A surface that mixes acidic, polar and hydrophobic side chains asks a binder to cover the oily parts without stranding polar groups away from water. This site on dihydroneopterin aldolase from Streptococcus pyogenes serotype M3 poses that problem across helices and their adjoining loops. The binder is a nanobody (VHH).

Target sequence: MDKIVLEGCRFYGYHGAFKEEQTLGQIFLVDLELSVDLQAASLSDQLTDTVHYGIVFDSVRQLVEGGKFILIERLAGAICEQLFNEFPPIEAIKVAIKKENPPIAGHYKAVGIELERQR

Starting nanobody: QVQLQESGGGLVQPGGSLRLSCAASGFEEGVVSESWVRQAPGEGREWVSAIHPKYGWVYYADSVKGRFTIARDNVKNTLYLLMDSLKSDDTAVYYCARNVRNRGFPGSEKIWGQGTQVTVSS

Here is the predicted structure of the unmutated complex.
């Protein structure tokens, strides 16, 4: 299945179960893979035959920057729900959300989740 | 709260044309996107077309590309679906829908119209 990719999106948000996360916030890394049939666009060179990833980016930004979820799993679910509602051509979504600096003792580059939804 | 009312459906012969309208009334904050969805007897809802007012991007299902045109009249706050070269397979109840910004918190909600019947038969 063909895919549209948004990789390395960075947003400042207040999601998390810890009080520090909810009050101080942090950067959330978001990666998206959108399953969309791209055959028509690849032949026509017409924007109307694909999904505009700039509009997708703005939609995701609104949720991550404006929302306040306890679980990033819930945030990922909300992202999928909103994108399915706004962009009919999307057939499936794979989303990864990561925190680089959660209040968890230890050494790691990031912690997060990856989930996938079908329409 | 905004309310949507479709009109313009009816009985038409194959090859004919119809124009559906979706008039919006009531108060709304911001429109994120608008769409037409149809449901044939005994089937699930099928997406037909959508428009995103920001940048004016439009999308069409493969089954209607080249035959249907979505358009918006901002003055009348009305969405249109111009249907040409109608086929029996286009017989369905056609619904308009809007995604509008949630009141007081992030995200959007979908609002549906009542539907209008389109019947294509000889």
């Amino acid at each position: 299945m063909d895919k549209i990719v948004l990789e390395g999106c960075r947003f400042y948000g207040y999601h998390g179960a810890f009080k520090e996360e909810q009050t101080l916030g942090q950067i959330f890394l978001v990666d998206l893979e959108l399953s969309v049939d791209l055959q028509a666009a690849s032949l026509s060179d017409q924007l109307t035959d694909t999904v505009h990833y700039g509009i997708v980016f703005d939609s995701v930004r609104q949720l991550v920057e404006g929302g306040k979820f306890i679980l990033i799993e819930r945030l990922a679910g909300a992202i999928c729900e909103q994108l399915f509602n706004e962009f009919p051509p999307i057939e499936a979504i794979k989303v990864a959300i990561k925190k680089e600096n959660p209040p968890i003792a230890g050494h790691y580059k990031a912690v997060g989740i990856e989930l996938e939804r079908q329409r | 709260q905004v309310q949507l009312q479709e009109s313009g459906g009816g009985l038409v012969q194959p090859g004919g044309s119809l124009r559906l309208s979706c008039a919006a009334s009531g108060f709304e904050e911001g429109v994120v996107s608008e769409s037409w969805v149809r449901q044939a007897p005994g089937e699930g809802r099928e997406w037909v077309s959508a428009i995103h007012p920001k940048y004016g991007w439009v999308y069409y299902a493969d089954s209607v590309k080249g035959r249907f045109t979505i358009a918006r009249d901002n003055v009348k706050n009305t969405l249109y679906l111009l249907m040409d070269s109608l086929k029996s397979d286009d017989t369905a109840v056609y619904y308009c829908a809007r995604n509008v910004r949630n009141r007081g918190f992030p995200g959007s909600e979908k609002i549906w119209g009542q539907g209008t019947q389109v019947t294509v038969s000889s």

All structures and outcomes here are computed predictions for the interface, not measurements. Numbering is sequential along each chain, not by an antibody scheme.

At the start, the binder's CDR2 loop lies against target Leu47, Ile55 and Phe87, CDR1 touches target Glu86, and CDR3 reaches target Gln62 and Asn85. Each variant edits the baseline, the best nanobody so far.

## Position 57 and CDR3

What follows from Trp57Tyr, Asn102Arg, Gly107Pro and Glu109Asp together?

The set is predicted to be neutral, so the baseline stays. Binder Tyr57 keeps tryptophan's contacts with target Leu47, His52 and Ile55 and adds a hydrogen bond to that histidine. Binder position 107 trades a backbone hydrogen bond to target Gln62 for contact with Leu63, so gains and losses may cancel.

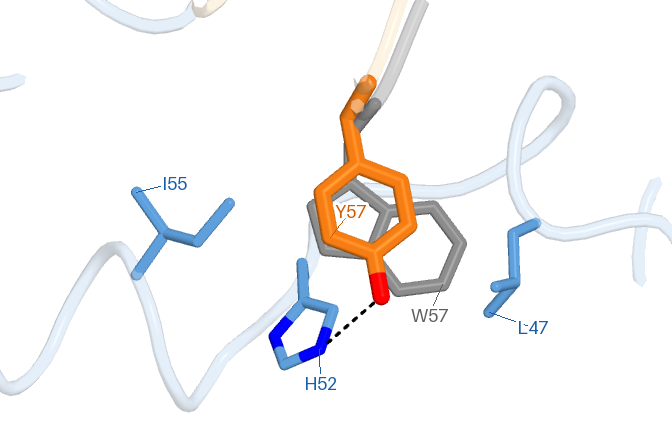
Trp57Tyr beside target Leu47, His52 and Ile55, with the old side chain gray, the new one orange and target residues blue. In every panel, a dashed line is a polar contact in that particular model; the text goes by what most predictions agree on, which may be fewer bonds.

## Two rings in CDR2

How does His52Tyr fare alongside Trp57Tyr?

The pair is expected to enhance affinity and enters the baseline. Binder Tyr52 retains histidine's hydrogen bond to the target Glu86 backbone and its contact with Phe87, and now reaches Ile55. Binder Tyr57 preserves tryptophan's packing while hydrogen-bonding to the backbone of target Leu47 and Thr50. Tyrosine plausibly suits this patch because its ring covers hydrophobic side chains while its hydroxyl satisfies exposed backbone.

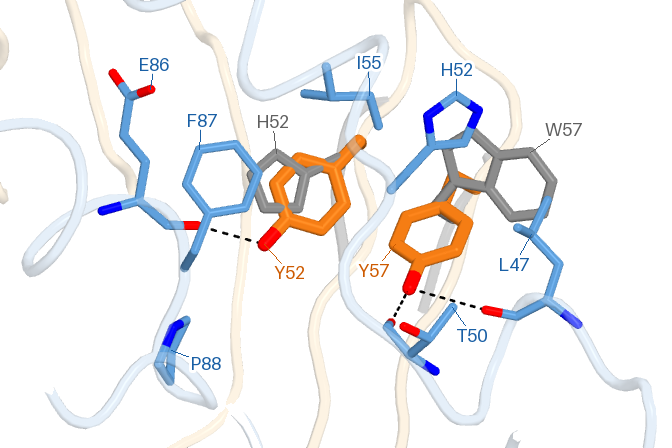
His52Tyr and Trp57Tyr among target Leu47, Thr50, Ile55, Glu86 and Phe87.

## Positions 57 and 99

What happens with Tyr57Gln and Asn99His?

This variant is predicted to be severely damaging and is discarded. It yields no reliable model of the complex, so its contacts are unknown. Losing the ring against target Leu47, His52 and Ile55 may matter, as may disturbing binder Asn99's hydrogen bond to the target Asn85 backbone.

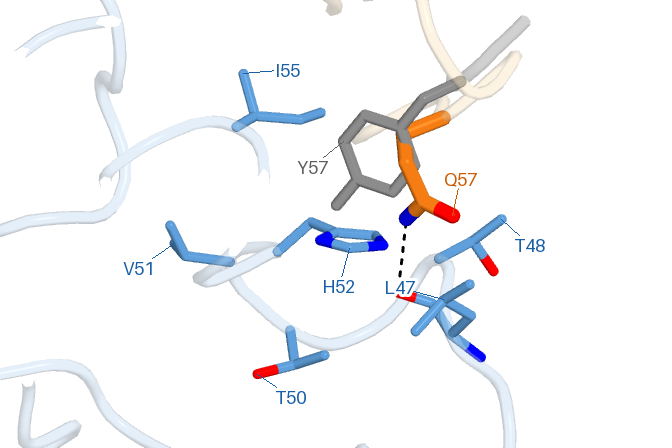
Tyr57Gln near target Leu47, Thr50, His52 and Ile55.

## Across the three loops

What is the joint effect of Glu28Thr, Ser33Gly, Lys54Ser and Gly107Pro?

They are expected to reduce affinity and are not kept. The variant cannot be placed on the target with confidence. The four original residues make little or no steady contact in the baseline, so contacts do not explain the loss.

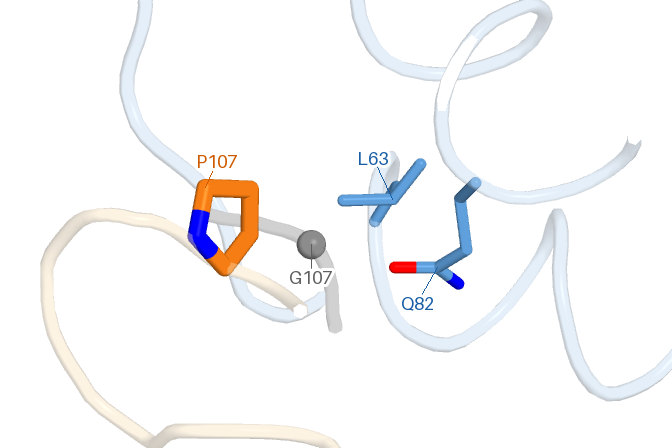
Gly107Pro near target Leu63 and Gln82.

## Positions 105 and 107

Does pairing Phe105Arg with Gly107Pro change the prediction?

The pair is predicted to be slightly beneficial and is carried forward. Binder Gly107 only grazes target Leu63 and Gln82, whereas proline rests against Glu81 and Gln82 on a target helix. Binder Pro106 also gains contact with target Leu63. Proline may add surface and stiffen the loop, though binder Arg105, without steady contact, could contribute indirectly.

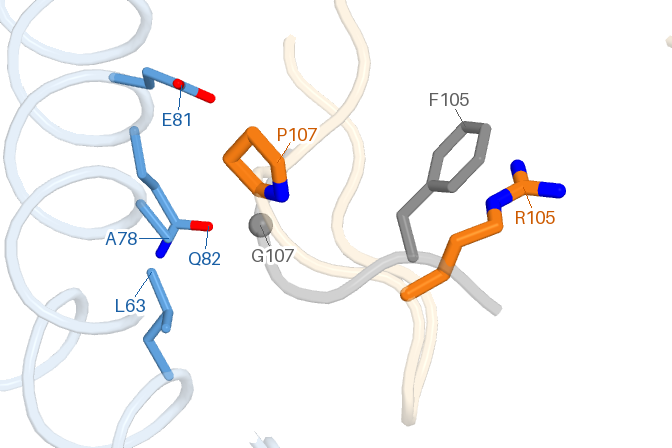
Gly107Pro and Phe105Arg with target Leu63, Ala78, Glu81 and Gln82.

## Polar side chains in CDR3

What do Pro106Gln and Pro107Ser do to this loop?

They are predicted to be deleterious, and both prolines stay. Binder Gln106 hydrogen-bonds to target Gln62 and the Lys68 backbone but gives up proline's packing against Leu63 and Phe69. Binder Ser107 merely brushes the target. The new polar contacts apparently fail to repay the lost packing and rigidity.

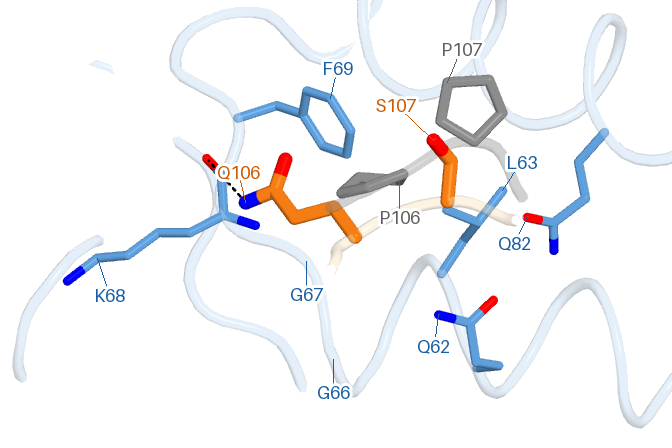
Pro106Gln and Pro107Ser near target Gln62, Leu63, Lys68, Phe69 and Gln82.

## Positions 28, 31 and 56

Where do Glu28Thr, Val31Thr and Gly56Asp leave the design?

They are predicted to be tolerated without gain, and the baseline stands. None of these positions holds a steady target contact before or after, which fits the outcome.

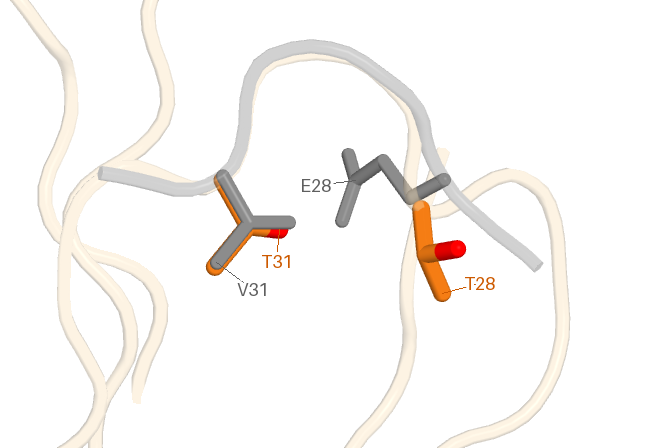
Glu28Thr and Val31Thr, with no target residue close enough to draw.

## CDR2 and a phenyl ring at 107

How do Gly56Asp, Val58Ile and Pro107Phe compare with the baseline?

The combination is expected to reduce affinity and is dropped. Binder Phe107 reaches target Leu63, Phe69 and Ala78 in place of proline's Glu81 and Gln82. Meanwhile binder Pro106 loses target Phe69, and binder Arg101 loses target Ser59, suggesting that the large ring displaces its own loop. The other two edited positions make little or no contact.

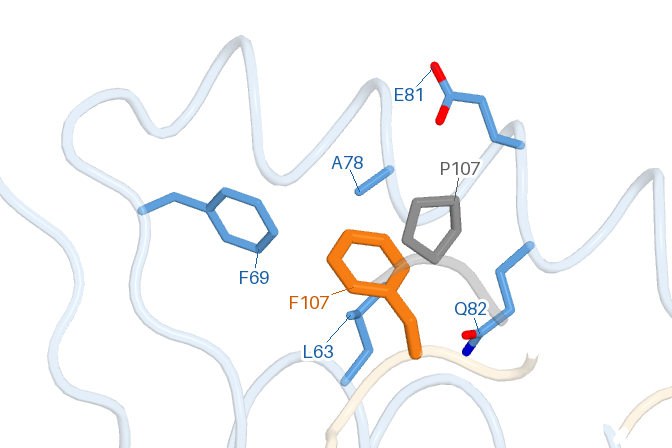
Pro107Phe among target Leu63, Phe69, Ala78, Glu81 and Gln82.

## Positions 28 and 33

What comes of Glu28Thr with Ser33Gln?

This variant is predicted to be neutral and is not adopted. Binder Gln33 hydrogen-bonds to the backbone of target Glu86, a residue that serine scarcely reaches. That gain may be offset as binder Pro106 loses target Leu63 and binder Asp62 approaches the like-charged target Asp49.

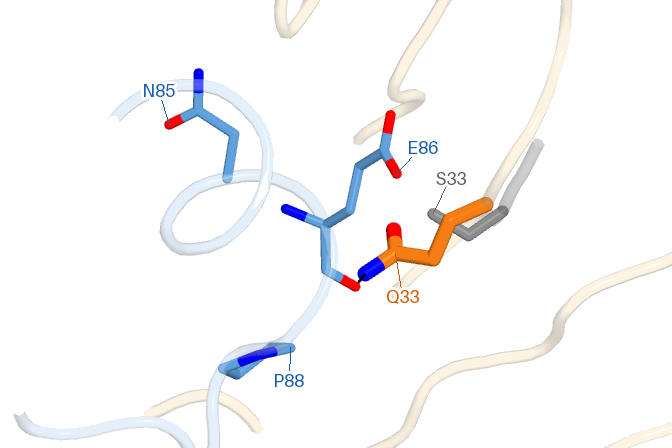
Ser33Gln beside target Asn85, Glu86 and Pro88.

## Neighbouring pairs in CDR1 and CDR3

What if Ser33Gln comes with Glu34Met, Asn102Arg and Arg103Lys?

The set is predicted to be advantageous, and all four join the baseline. Binder Gln33 again bonds to the target Glu86 backbone, and binder Tyr59 gains contact with target Pro88. The other three edited residues have no steady contact. Since the same glutamine bond appears in the preceding neutral variant, they may help indirectly, perhaps by making the binder more positive near an acidic surface.

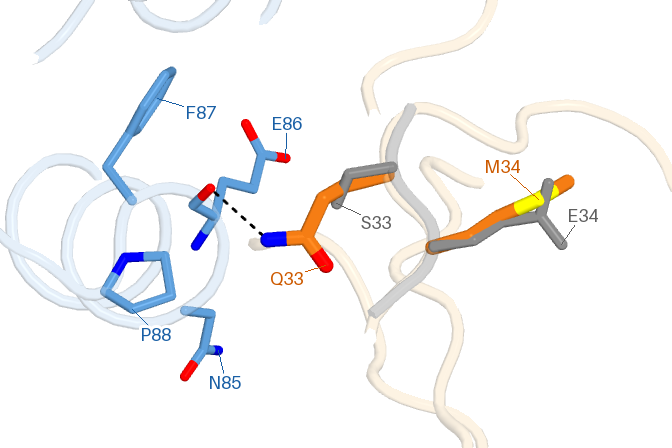
Ser33Gln and Glu34Met near target Asn85, Glu86, Phe87 and Pro88.

## Positions 30 and 33

How does the design respond to Gly30Ser and Gln33Leu?

The edits are predicted to be tolerated, with no advantage, so the baseline is unchanged. Binder Leu33 replaces the backbone hydrogen bond with packing against target Glu86, while position 30 stays out of steady contact. That hydrogen bond therefore seems replaceable.

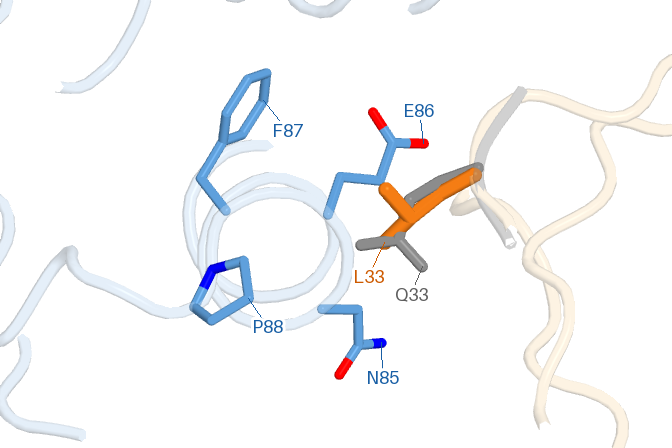
Gln33Leu beside target Asn85, Glu86, Phe87 and Pro88.

## Positions 28 and 107

What is the outcome of Glu28Asp with Pro107Leu?

The variant is predicted to be deleterious and is set aside. Binder Leu107 keeps target Gln82 and gains Leu63 and Ala78, but loses Glu81. Binder position 28 has no steady contact either way. As with phenylalanine, extra hydrophobic bulk seems a poor substitute for proline's shape.

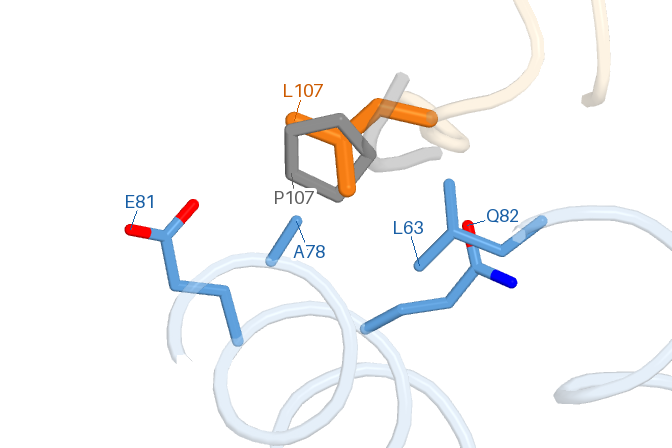
Pro107Leu among target Leu63, Ala78, Glu81 and Gln82.

## Rearranging acidic residues

Do Glu29Ile, Gly56Asp and Glu109Asp make a difference?

They are expected to enhance affinity slightly and are retained. None contacts the target steadily, before or after, so any effect is probably indirect. Binder Lys54 gains a salt bridge to target Asp58, and binder Tyr55 meets target His52, although binder Tyr57 loses its bond to the target Leu47 backbone.

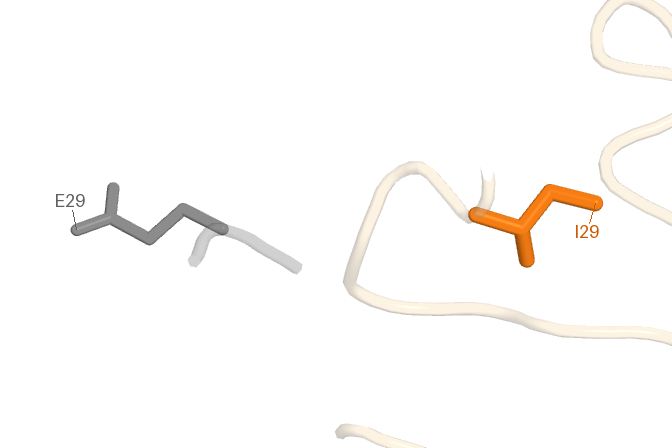
Glu29Ile, with the old binder laid onto the new pose and no target residue near enough to draw.

## Positions 33, 52 and 101

What results from Gln33His, Tyr52Met and Arg101Gly?

These edits are expected to reduce affinity sharply and are rejected. No dependable binding pose emerges. In the baseline, all three residues engage target Glu86: binder Gln33 and Tyr52 bond to its backbone, and binder Arg101 pairs with its charge. Dismantling that cluster is a likely cause, though no single edit can be blamed.

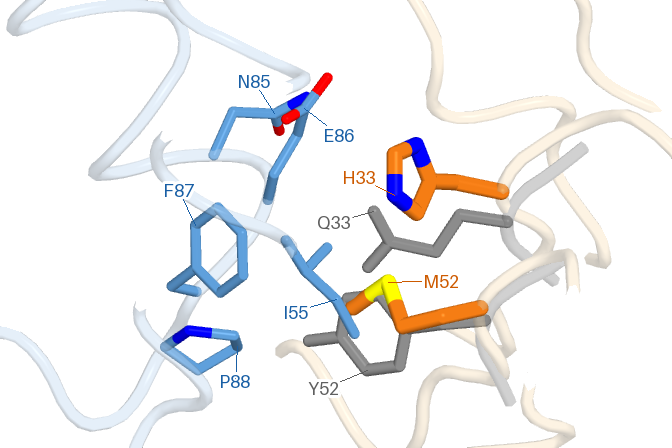
Tyr52Met and Gln33His near target Ile55, Glu86 and Phe87.

## Positions 58 and 99

How do Val58Lys and Asn99His fare?

The pair is predicted to be damaging, and the baseline holds. Binder His99 only skims target Asn85, losing asparagine's hydrogen bond to its backbone. Binder position 58 grazes target Thr48 with either side chain. The lost bond is the more evident explanation, but the edits are not separated.

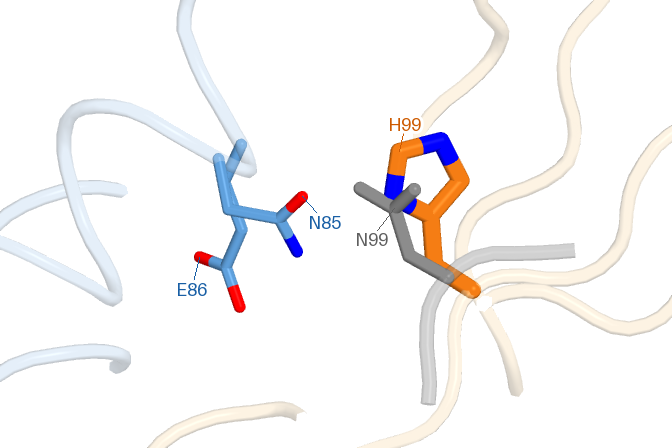
Asn99His beside target Asn85 and Glu86.

## What the target asks of a binder

The best design carries Glu29Ile, Ser33Gln, Glu34Met, His52Tyr, Gly56Asp, Trp57Tyr, Asn102Arg, Arg103Lys, Phe105Arg, Gly107Pro and Glu109Asp. Together they are expected to enhance affinity greatly over the start, with moderate confidence in the modelled interface.

Final nanobody: QVQLQESGGGLVQPGGSLRLSCAASGFEIGVVQMSWVRQAPGEGREWVSAIYPKYDYVYYADSVKGRFTIARDNVKNTLYLLMDSLKSDDTAVYYCARNVRRKGRPPSDKIWGQGTQVTVSS

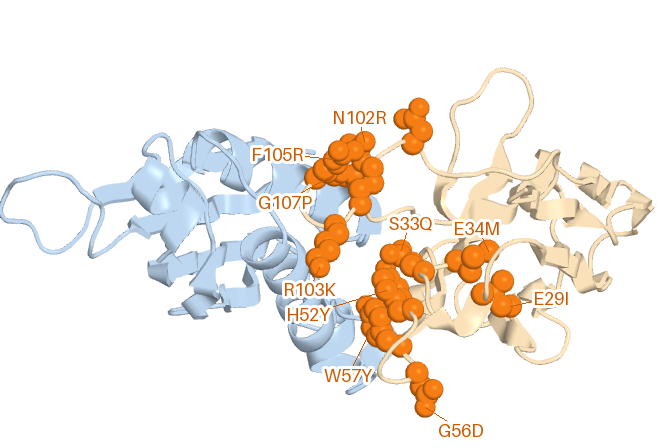
The whole final complex, with the target pale blue, the binder pale orange and side chains that differ from the start as orange spheres.

The predictions favor tyrosines at binder positions 52 and 57, covering the patch around target Ile55 while bonding to nearby backbone. Around target Asn85 and Glu86, they favor a small amide at binder position 99 and arginine at 101, with either glutamine or leucine at 33. In CDR3 they favor compact, rigid prolines at 106 and 107, against target Phe69, Ala78, Glu81 and Gln82.

The model also places binder Trp47 and Tyr59 over target Pro88, and pairs binder Lys54 and Lys65 with target Asp58 and Asp49, though no variant isolates these contacts.

The predictions disfavor variants that remove either tyrosine ring, put histidine at 99, or exchange the prolines for polar or bulkier side chains. Because the edits come in groups, each preference is an inference, and a new contact is best weighed against the ones it displaces.